A minibinder for a DUF1284 domain protein

The target is a DUF1284 domain-containing protein from Bacillota, and the chain used here may be a single domain of it. Its binding site is built from loops and neighboring helices, with hydrophobic side chains, exposed backbone and a few positive charges.

Target sequence: MILLRGHHLFCLLGFRGMGYSKEYVDNMKQLHKTLRENPDSAVKIILGPDELCAHYPNSGEYHCQAEEIYERDAAILQKLQLNVGQQTTWREIETAIKNYSKPDDIATICETCSWRTYGVCEEGIREMHEGKGLRVVK

Starting binder, 69 residues: SFERLAELAAEVDNPEVREFIRRMLENPGLDEDELYELMEEFRARIGGDERAMMQMIYAMYLYMEEADQ

The predicted pose of the binder on its target:
Amino acid sequence: MILLRGHHLFCLLGFRGMGYSKEYVDNMKQLHKTLRENPDSAVKIILGPDELCAHYPNSGEYHCQAEEIYERDAAILQKLQLNVGQQTTWREIETAIKNYSKPDDIATICETCSWRTYGVCEEGIREMHEGKGLRVVK
Amino acid sequence: SFERLAELAAEVDNPEVREFIRRMLENPGLDEDELYELMEEFRARIGGDERAMMQMIYAMYLYMEEADQ
């Protein structure tokens, strides 16, 4: 059972193989590859820090507990019609992304997201709409 | 070539991020571990600036993408 908070659903779409530290990226690469290769993997939507947060570097550890991050989680779940505590699959989450979100939604939901500027999350949503699933990452 | 990475360097205002990118452009052939060692050198220099951190991460992505070309 993979445990994910709301905004990490979009972070996975925007992931390009680099991140906040080597440890964080190695963990993210493993999770991302698992979901890409096994989209029927069971996922539970949770409130608060998940396993990706656990590998966040020490210098940013309280980032995962910031009110802004919880608000982003809630906005994404509301957009996708998903609920905290819901048990689902990654494939069903991809379907929700396709059915309930558009690339342009990133501008309103993730206005303050540090990755927003380079369009990686928008590209990820677009690829879901095209049926491509998660991008292959080196 | 590192065309996209050089374009990013021209767009970035933060002098520490510019220096980070310059170090990458001068050192072709860094592997992923060496890139993260370089990023750690600059982490304190950017003083918790989230935009600078994102720019460095994106620069590392471009570096790895363009090194394979």

The binder meets the target mainly through its third and fourth helices. Both touch the target loop running from Arg16 to Ser21. Helix 3 also faces target Lys22, Val25 and Lys29, while helix 4 reaches target Ser114, Trp115 and Tyr118. All structures and effects on binding described here are computational predictions, not measurements. Each design is made from the best one so far, called the reference, and compared with it.

With I57H, the predicted interface is far worse than that of the starting reference. Binder Ile57, on helix 4, lies against target Met18, Gly19, Tyr20 and Trp115, bridging two parts of the site. Histidine adds a hydrogen bond to the Tyr20 backbone but gives up Met18, and binder Met53 loses its contact with Tyr20. The polar ring appears to be a poor exchange for aliphatic packing, even with the extra bond.

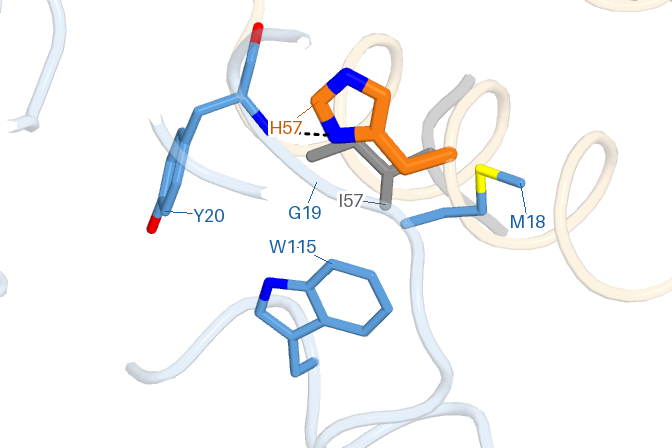
I57H beside target Met18, Gly19, Tyr20 and Trp115, with the old side chain in gray, the new one in orange and target residues in blue. Here and below, any dashes link polar atoms that lie close in one sampled model; some don't hold up in repeat predictions, and the text doesn't count them.

The modelled interaction of the M60W variant loses strength against the reference. Both side chains touch target Met18 from helix 4, and binder Tyr58 gains a contact with target Trp115. However, binder Glu32 loses its packing against target Met18 and Lys22, along with its salt bridge to Lys22. The bulky indole may crowd its neighbors around Met18.

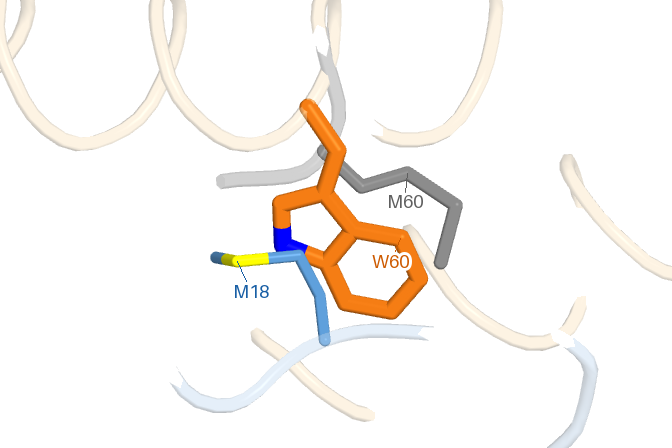
M60W beside target Met18.

Y58W is predicted to be favorable for binding. Binder Tyr58, on helix 4, rests against target Tyr118, whereas tryptophan covers both Tyr118 and Val120. Binder Leu8 no longer touches Tyr118, but the broader ring probably more than compensates by burying more of this hydrophobic patch. The design becomes the reference, and Trp58 is carried forward.

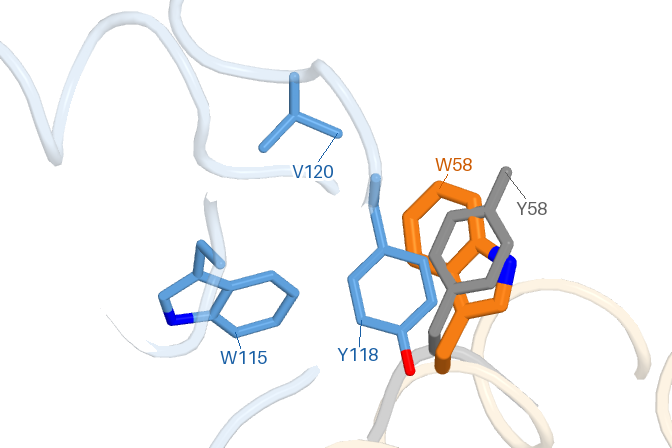
Y58W with target Trp115, Tyr118 and Val120.

Once M39E is introduced, the design is expected to be a much weaker binder. Binder Met39, on helix 3, only grazes target Gly19, Tyr20 and Ser21. Glutamate keeps a faint contact with Tyr20, and binder Tyr36 loses target Val25. These small changes hardly explain so large an effect. One possible cost is that a carboxylate sheds water beside the loop without finding a partner.

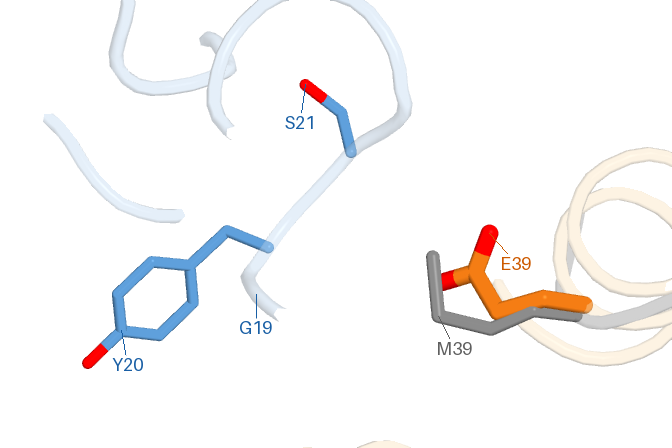
M39E next to target Gly19, Tyr20 and Ser21.

With E32A/I57D/M60W, the computed association deteriorates sharply. In the reference, binder Glu32 forms salt bridges with target Lys22 and Lys29, and all three edited positions touch target Met18. The variant cannot be placed reliably on the target, so its contacts are unknown. Removing salt bridges, putting a charge in a hydrophobic seat and adding bulk could each contribute.

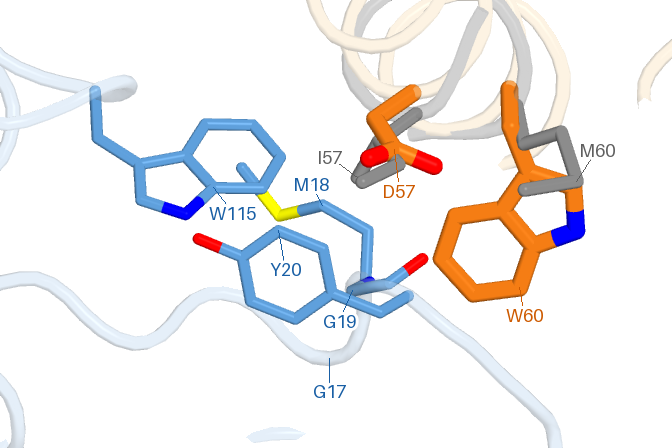
The I57D/M60W edits with target Met18, Gly19, Tyr20 and Trp115.

For M54N/Q55R/I57T, all on helix 4, the predicted interface is worse than that of the reference. Binder Asn54 makes a new hydrogen bond to target Ser114, and binder Arg55 makes one to target Tyr118. Meanwhile, position 54 loses target Tyr20, and position 57 loses both Met18 and Tyr20. The polar bonds seem not to repay the lost packing, although no single edit can be blamed.

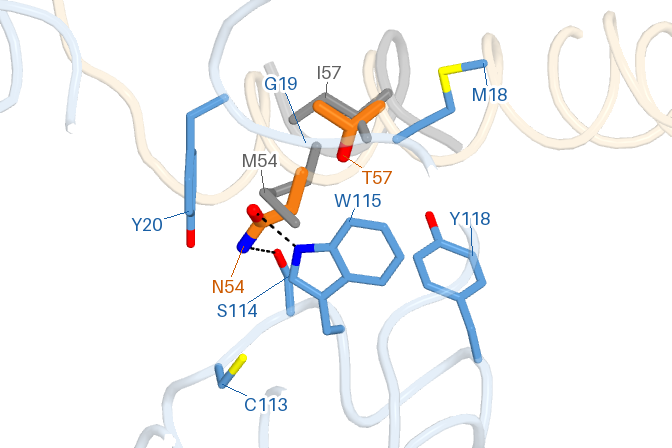
The M54N/I57T edits among target Met18, Tyr20, Ser114 and Trp115.

The E40F variant makes a weaker modelled interaction than the reference. Binder Glu40, on helix 3, just brushes target Ser21, and phenylalanine finds no lasting contact. The salt bridge from binder Glu32 to target Lys22 also disappears. A hydrophobic ring presumably has little to offer at this edge of the site.

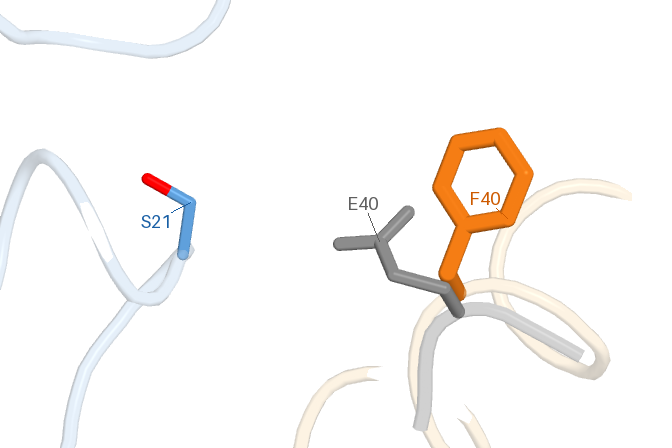
E40F near target Ser21.

Q55E has essentially no predicted effect on binding. Glutamine and glutamate at this binder position both make only glancing contact with target Tyr118, which suggests that the new charge can stay in water. The reference keeps Gln55.

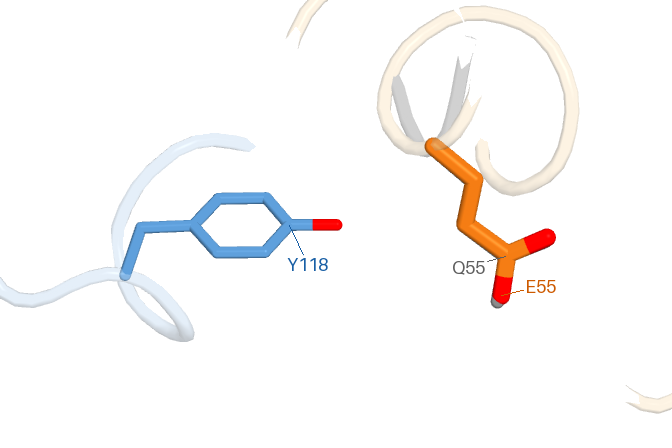
Q55E near target Tyr118.

With Y61P in place, the design is expected to bind far more weakly. Binder Tyr61 lies against target Arg16 and Met18, while proline reaches only Met18. Further along helix 4, binder Glu50 loses its contact with target Ser114. Proline lacks the backbone amide hydrogen that a helix uses, so it may distort helix 4 as well as removing the aromatic surface.

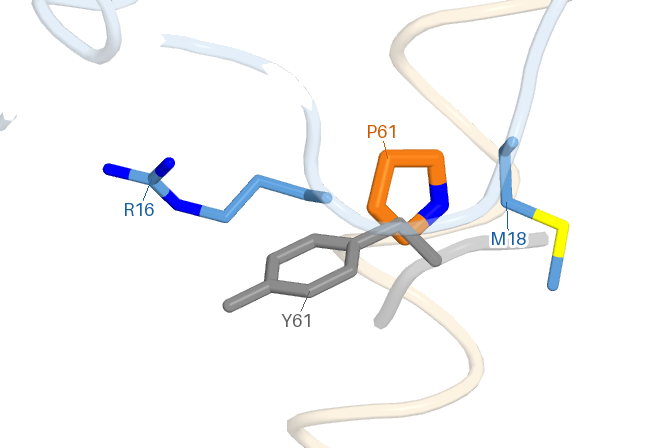
Y61P with target Arg16 and Met18.

With M60W, now made in the reference that carries Trp58, the computed association deteriorates greatly. Tryptophan again touches target Met18, but binder Glu32 and Tyr36 both lose that residue, and Glu32 loses its salt bridge to target Lys22. Similar losses in two backgrounds support the inference that a large ring here interferes with helix 3.

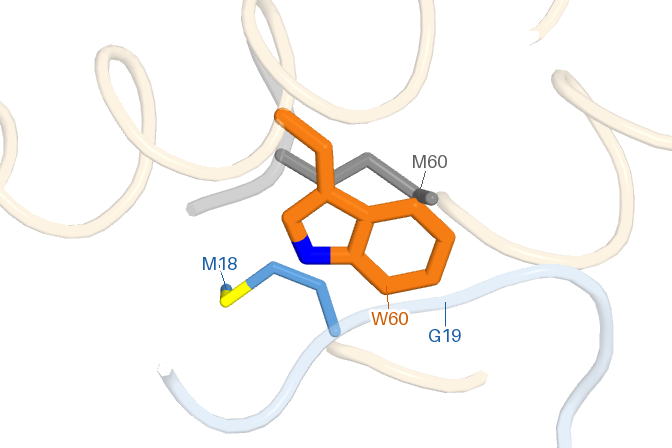
M60W beside target Met18 and Gly19.

The interface predicted for Y36S is poorer than that of the reference. Binder Tyr36, on helix 3, spreads across target Met18, Ser21, Lys22 and Val25 and hydrogen bonds to the Gly19 backbone. Serine scarcely reaches Lys22. Binder Glu32 also loses its salt bridge to Lys22, though it escapes the like charge of target Asp26, and binder Met39 gains packing against target Tyr20. Neither benefit appears to replace the ring.

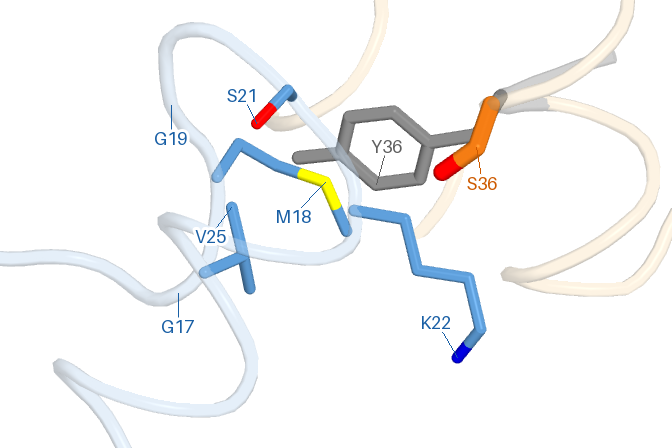
Y36S among target Met18, Gly19, Ser21, Lys22 and Val25.

The modelled interaction of the Y36F variant gains strength over the reference. Phenylalanine keeps the packing against target Met18, Ser21, Lys22 and Val25 and gives up only the hydrogen bond to Gly19. The ring therefore seems to be the valuable part, and in this setting the hydroxyl's bond may not repay the cost of taking it out of water. This design becomes the reference.

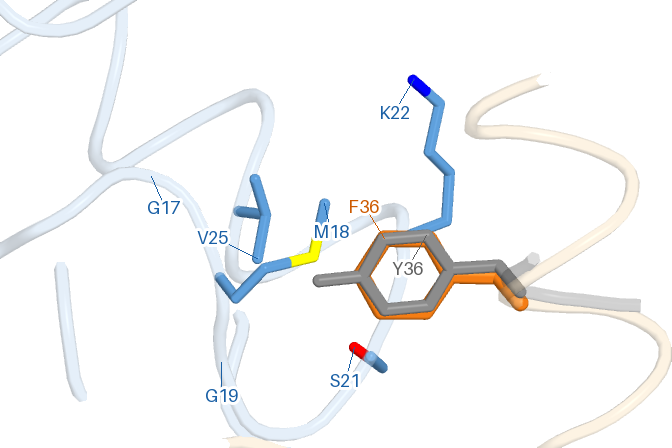
Y36F among target Met18, Gly19, Ser21, Lys22 and Val25.

M53R is computed to be unfavorable for binding. Binder Met53, on helix 4, sits against target Tyr20. Arginine keeps that contact and adds a hydrogen bond to target Tyr56, but neighboring binder Met54 loses Tyr20. An uncharged, hydrophobic side chain probably suits this aromatic surface better.

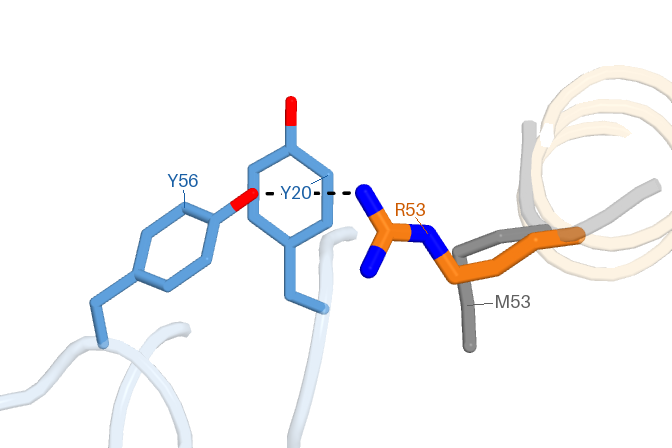
M53R with target Tyr20 and Tyr56.

Once F36I is made, the design is predicted to become a much weaker binder. Isoleucine touches the same target residues as phenylalanine, and binder Glu40 gains a hydrogen bond to the backbone of target Lys22. However, binder Glu32 loses its salt bridge to Lys22, and binder Tyr61 loses target Met18. The contacts only partly explain the size of the drop. A branched side chain may fit badly where a flat ring lies easily, so hydrophobicity alone seems insufficient.

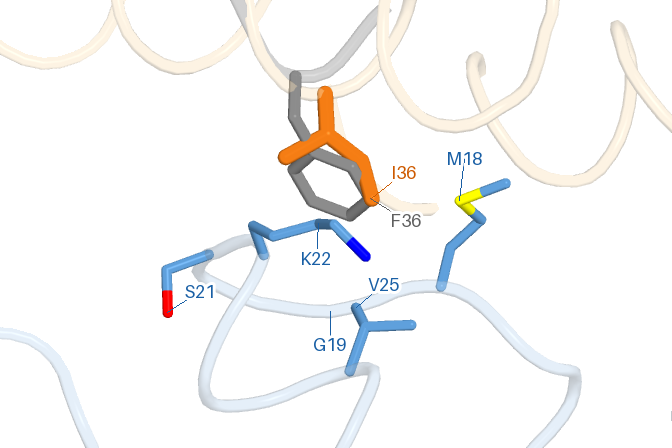
F36I among target Met18, Ser21, Lys22 and Val25.

With M60A, the modelled association weakens. Alanine still touches target Met18, and binder Trp58 gains target Trp115, but binder Glu32 loses Met18. Since both a smaller and a larger residue fare worse, the intermediate size and flexibility of binder Met60 seem well matched to this space.

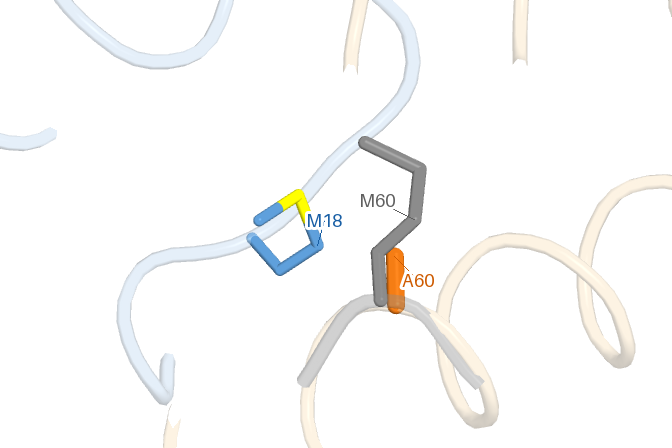
M60A beside target Met18.

For F36Y/M39Q/M54V, the predicted interface is better than that of the reference. The restored binder Tyr36 hydrogen bonds to the backbone of target Gly19, and so does binder Gln39, where methionine only skimmed the loop. On helix 4, binder Val54 keeps target Ser114 and Trp115 and trades Tyr20 for Tyr118. Unlike the glutamate tried at position 39, glutamine is neutral and can donate a hydrogen bond, which may suit the loop. Still, the edits arrive together, so the gain cannot be assigned to one, nor does it show that tyrosine now beats phenylalanine. All three are carried forward in the new reference.

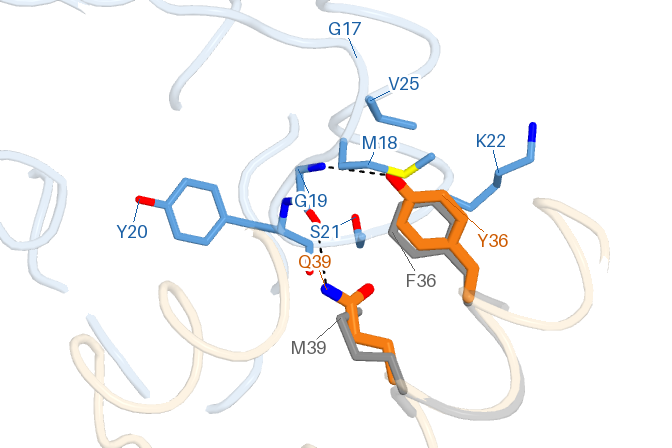
The F36Y/M39Q edits with target Met18, Gly19, Tyr20, Ser21, Lys22 and Val25.

The computed interaction of the Q39S/R43V/R51T variant loses a great deal of strength. In the reference, binder Gln39 bonds to the backbone of target Gly19, while binder Arg43, also on helix 3, bonds to the backbone of target Tyr20 and leans on target Pro57. Neither shorter replacement holds a steady contact, and binder position 51 only grazes target Ser114 before and after. Binder Glu65 gains a salt bridge to target Lys138, while binder Met64 loses target Met18. Releasing the loop backbone is a plausible cause, though the edits are not separated.

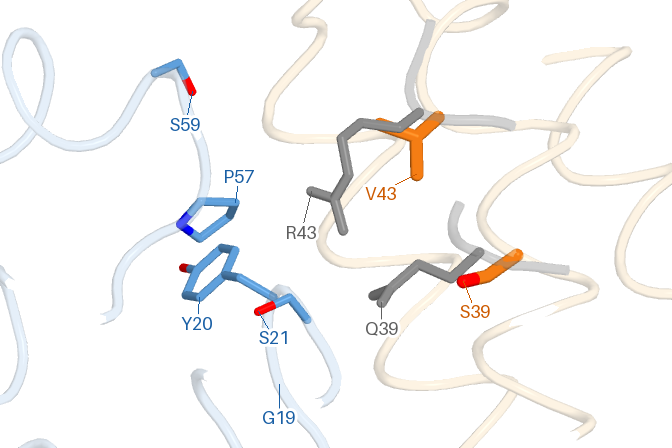
The Q39S/R43V edits with target Gly19, Tyr20, Ser21 and Pro57.

R43H is predicted to be unfavorable. Histidine preserves the hydrogen bond to the backbone of target Tyr20 but loses the contact with target Pro57. The long side chain of binder Arg43 appears useful because it can make both at once.

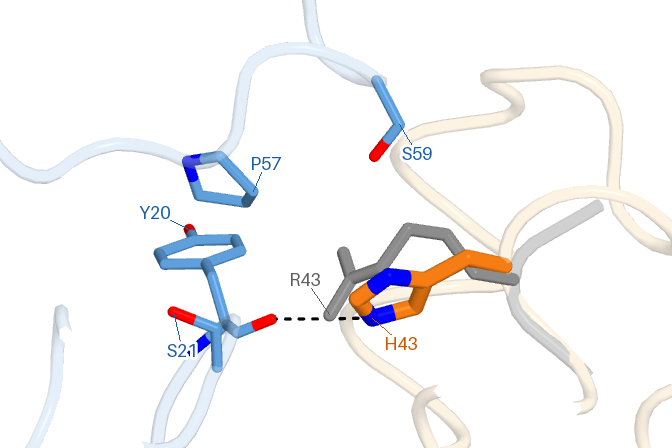
R43H with target Tyr20, Ser21, Pro57 and Ser59.

Once V54I is introduced, the design is expected to be neither a tighter nor a weaker binder. Both branched side chains lie against target Ser114, Trp115 and Tyr118, so the extra carbon seems to be accommodated without benefit. The reference keeps Val54.

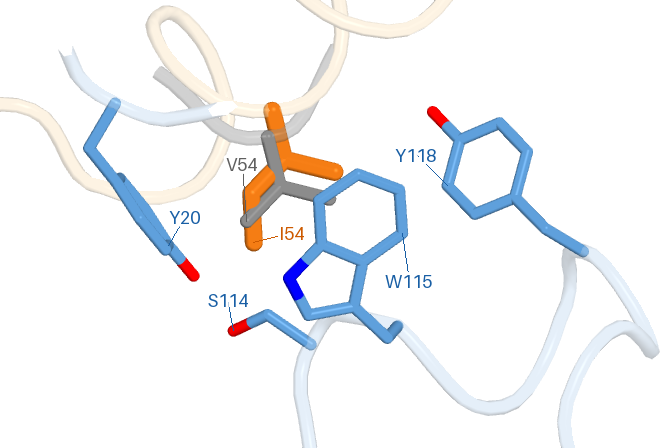
V54I among target Tyr20, Ser114, Trp115 and Tyr118.

The best design overall is the one produced by F36Y/M39Q/M54V. Because position 36 returns to tyrosine, it differs from the start only by M39Q/M54V/Y58W. Its interface is modelled with confidence, and its predicted binding is far better than that of the starting binder.

Final binder: SFERLAELAAEVDNPEVREFIRRMLENPGLDEDELYELQEEFRARIGGDERAMVQMIWAMYLYMEEADQ

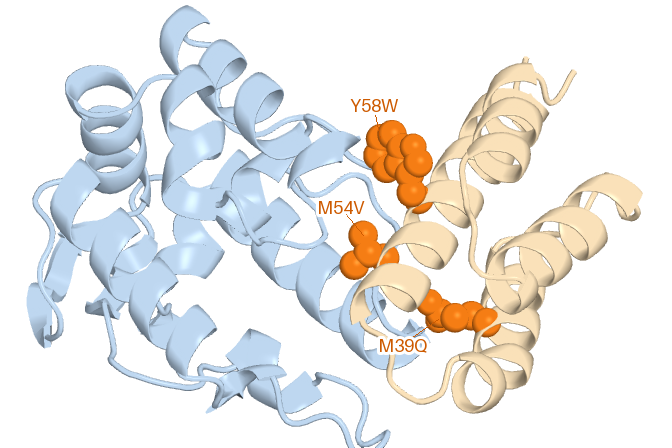
The final complex, with the target in pale blue, the binder in pale orange and side chains that differ from the start as orange spheres.

The predictions favor a binder that surrounds target Met18 and Tyr20 with well-fitted hydrophobic side chains and extends that cover to target Trp115, Tyr118 and Val120. On binder helix 4, this means isoleucine at 57, tryptophan at 58, methionine at 53 and 60, and tyrosine at 61, with valine and isoleucine serving equally at 54. On helix 3, they favor an aromatic ring at 36 and a long arginine at 43. Glutamine at 39, bonded to the target's loop backbone, belongs to the best combination, in which binder Glu32 and Asp33 also pair with target Lys29 and Lys22. Binder position 55 tolerates glutamate.

The predictions disfavor glutamate at binder position 39, arginine at 53, histidine at 57, a much larger or smaller residue at 60, serine or isoleucine at 36, phenylalanine at 40 and proline at 61. On this target, a new hydrogen bond appears to be a poor bargain when it comes at the expense of packing around Met18.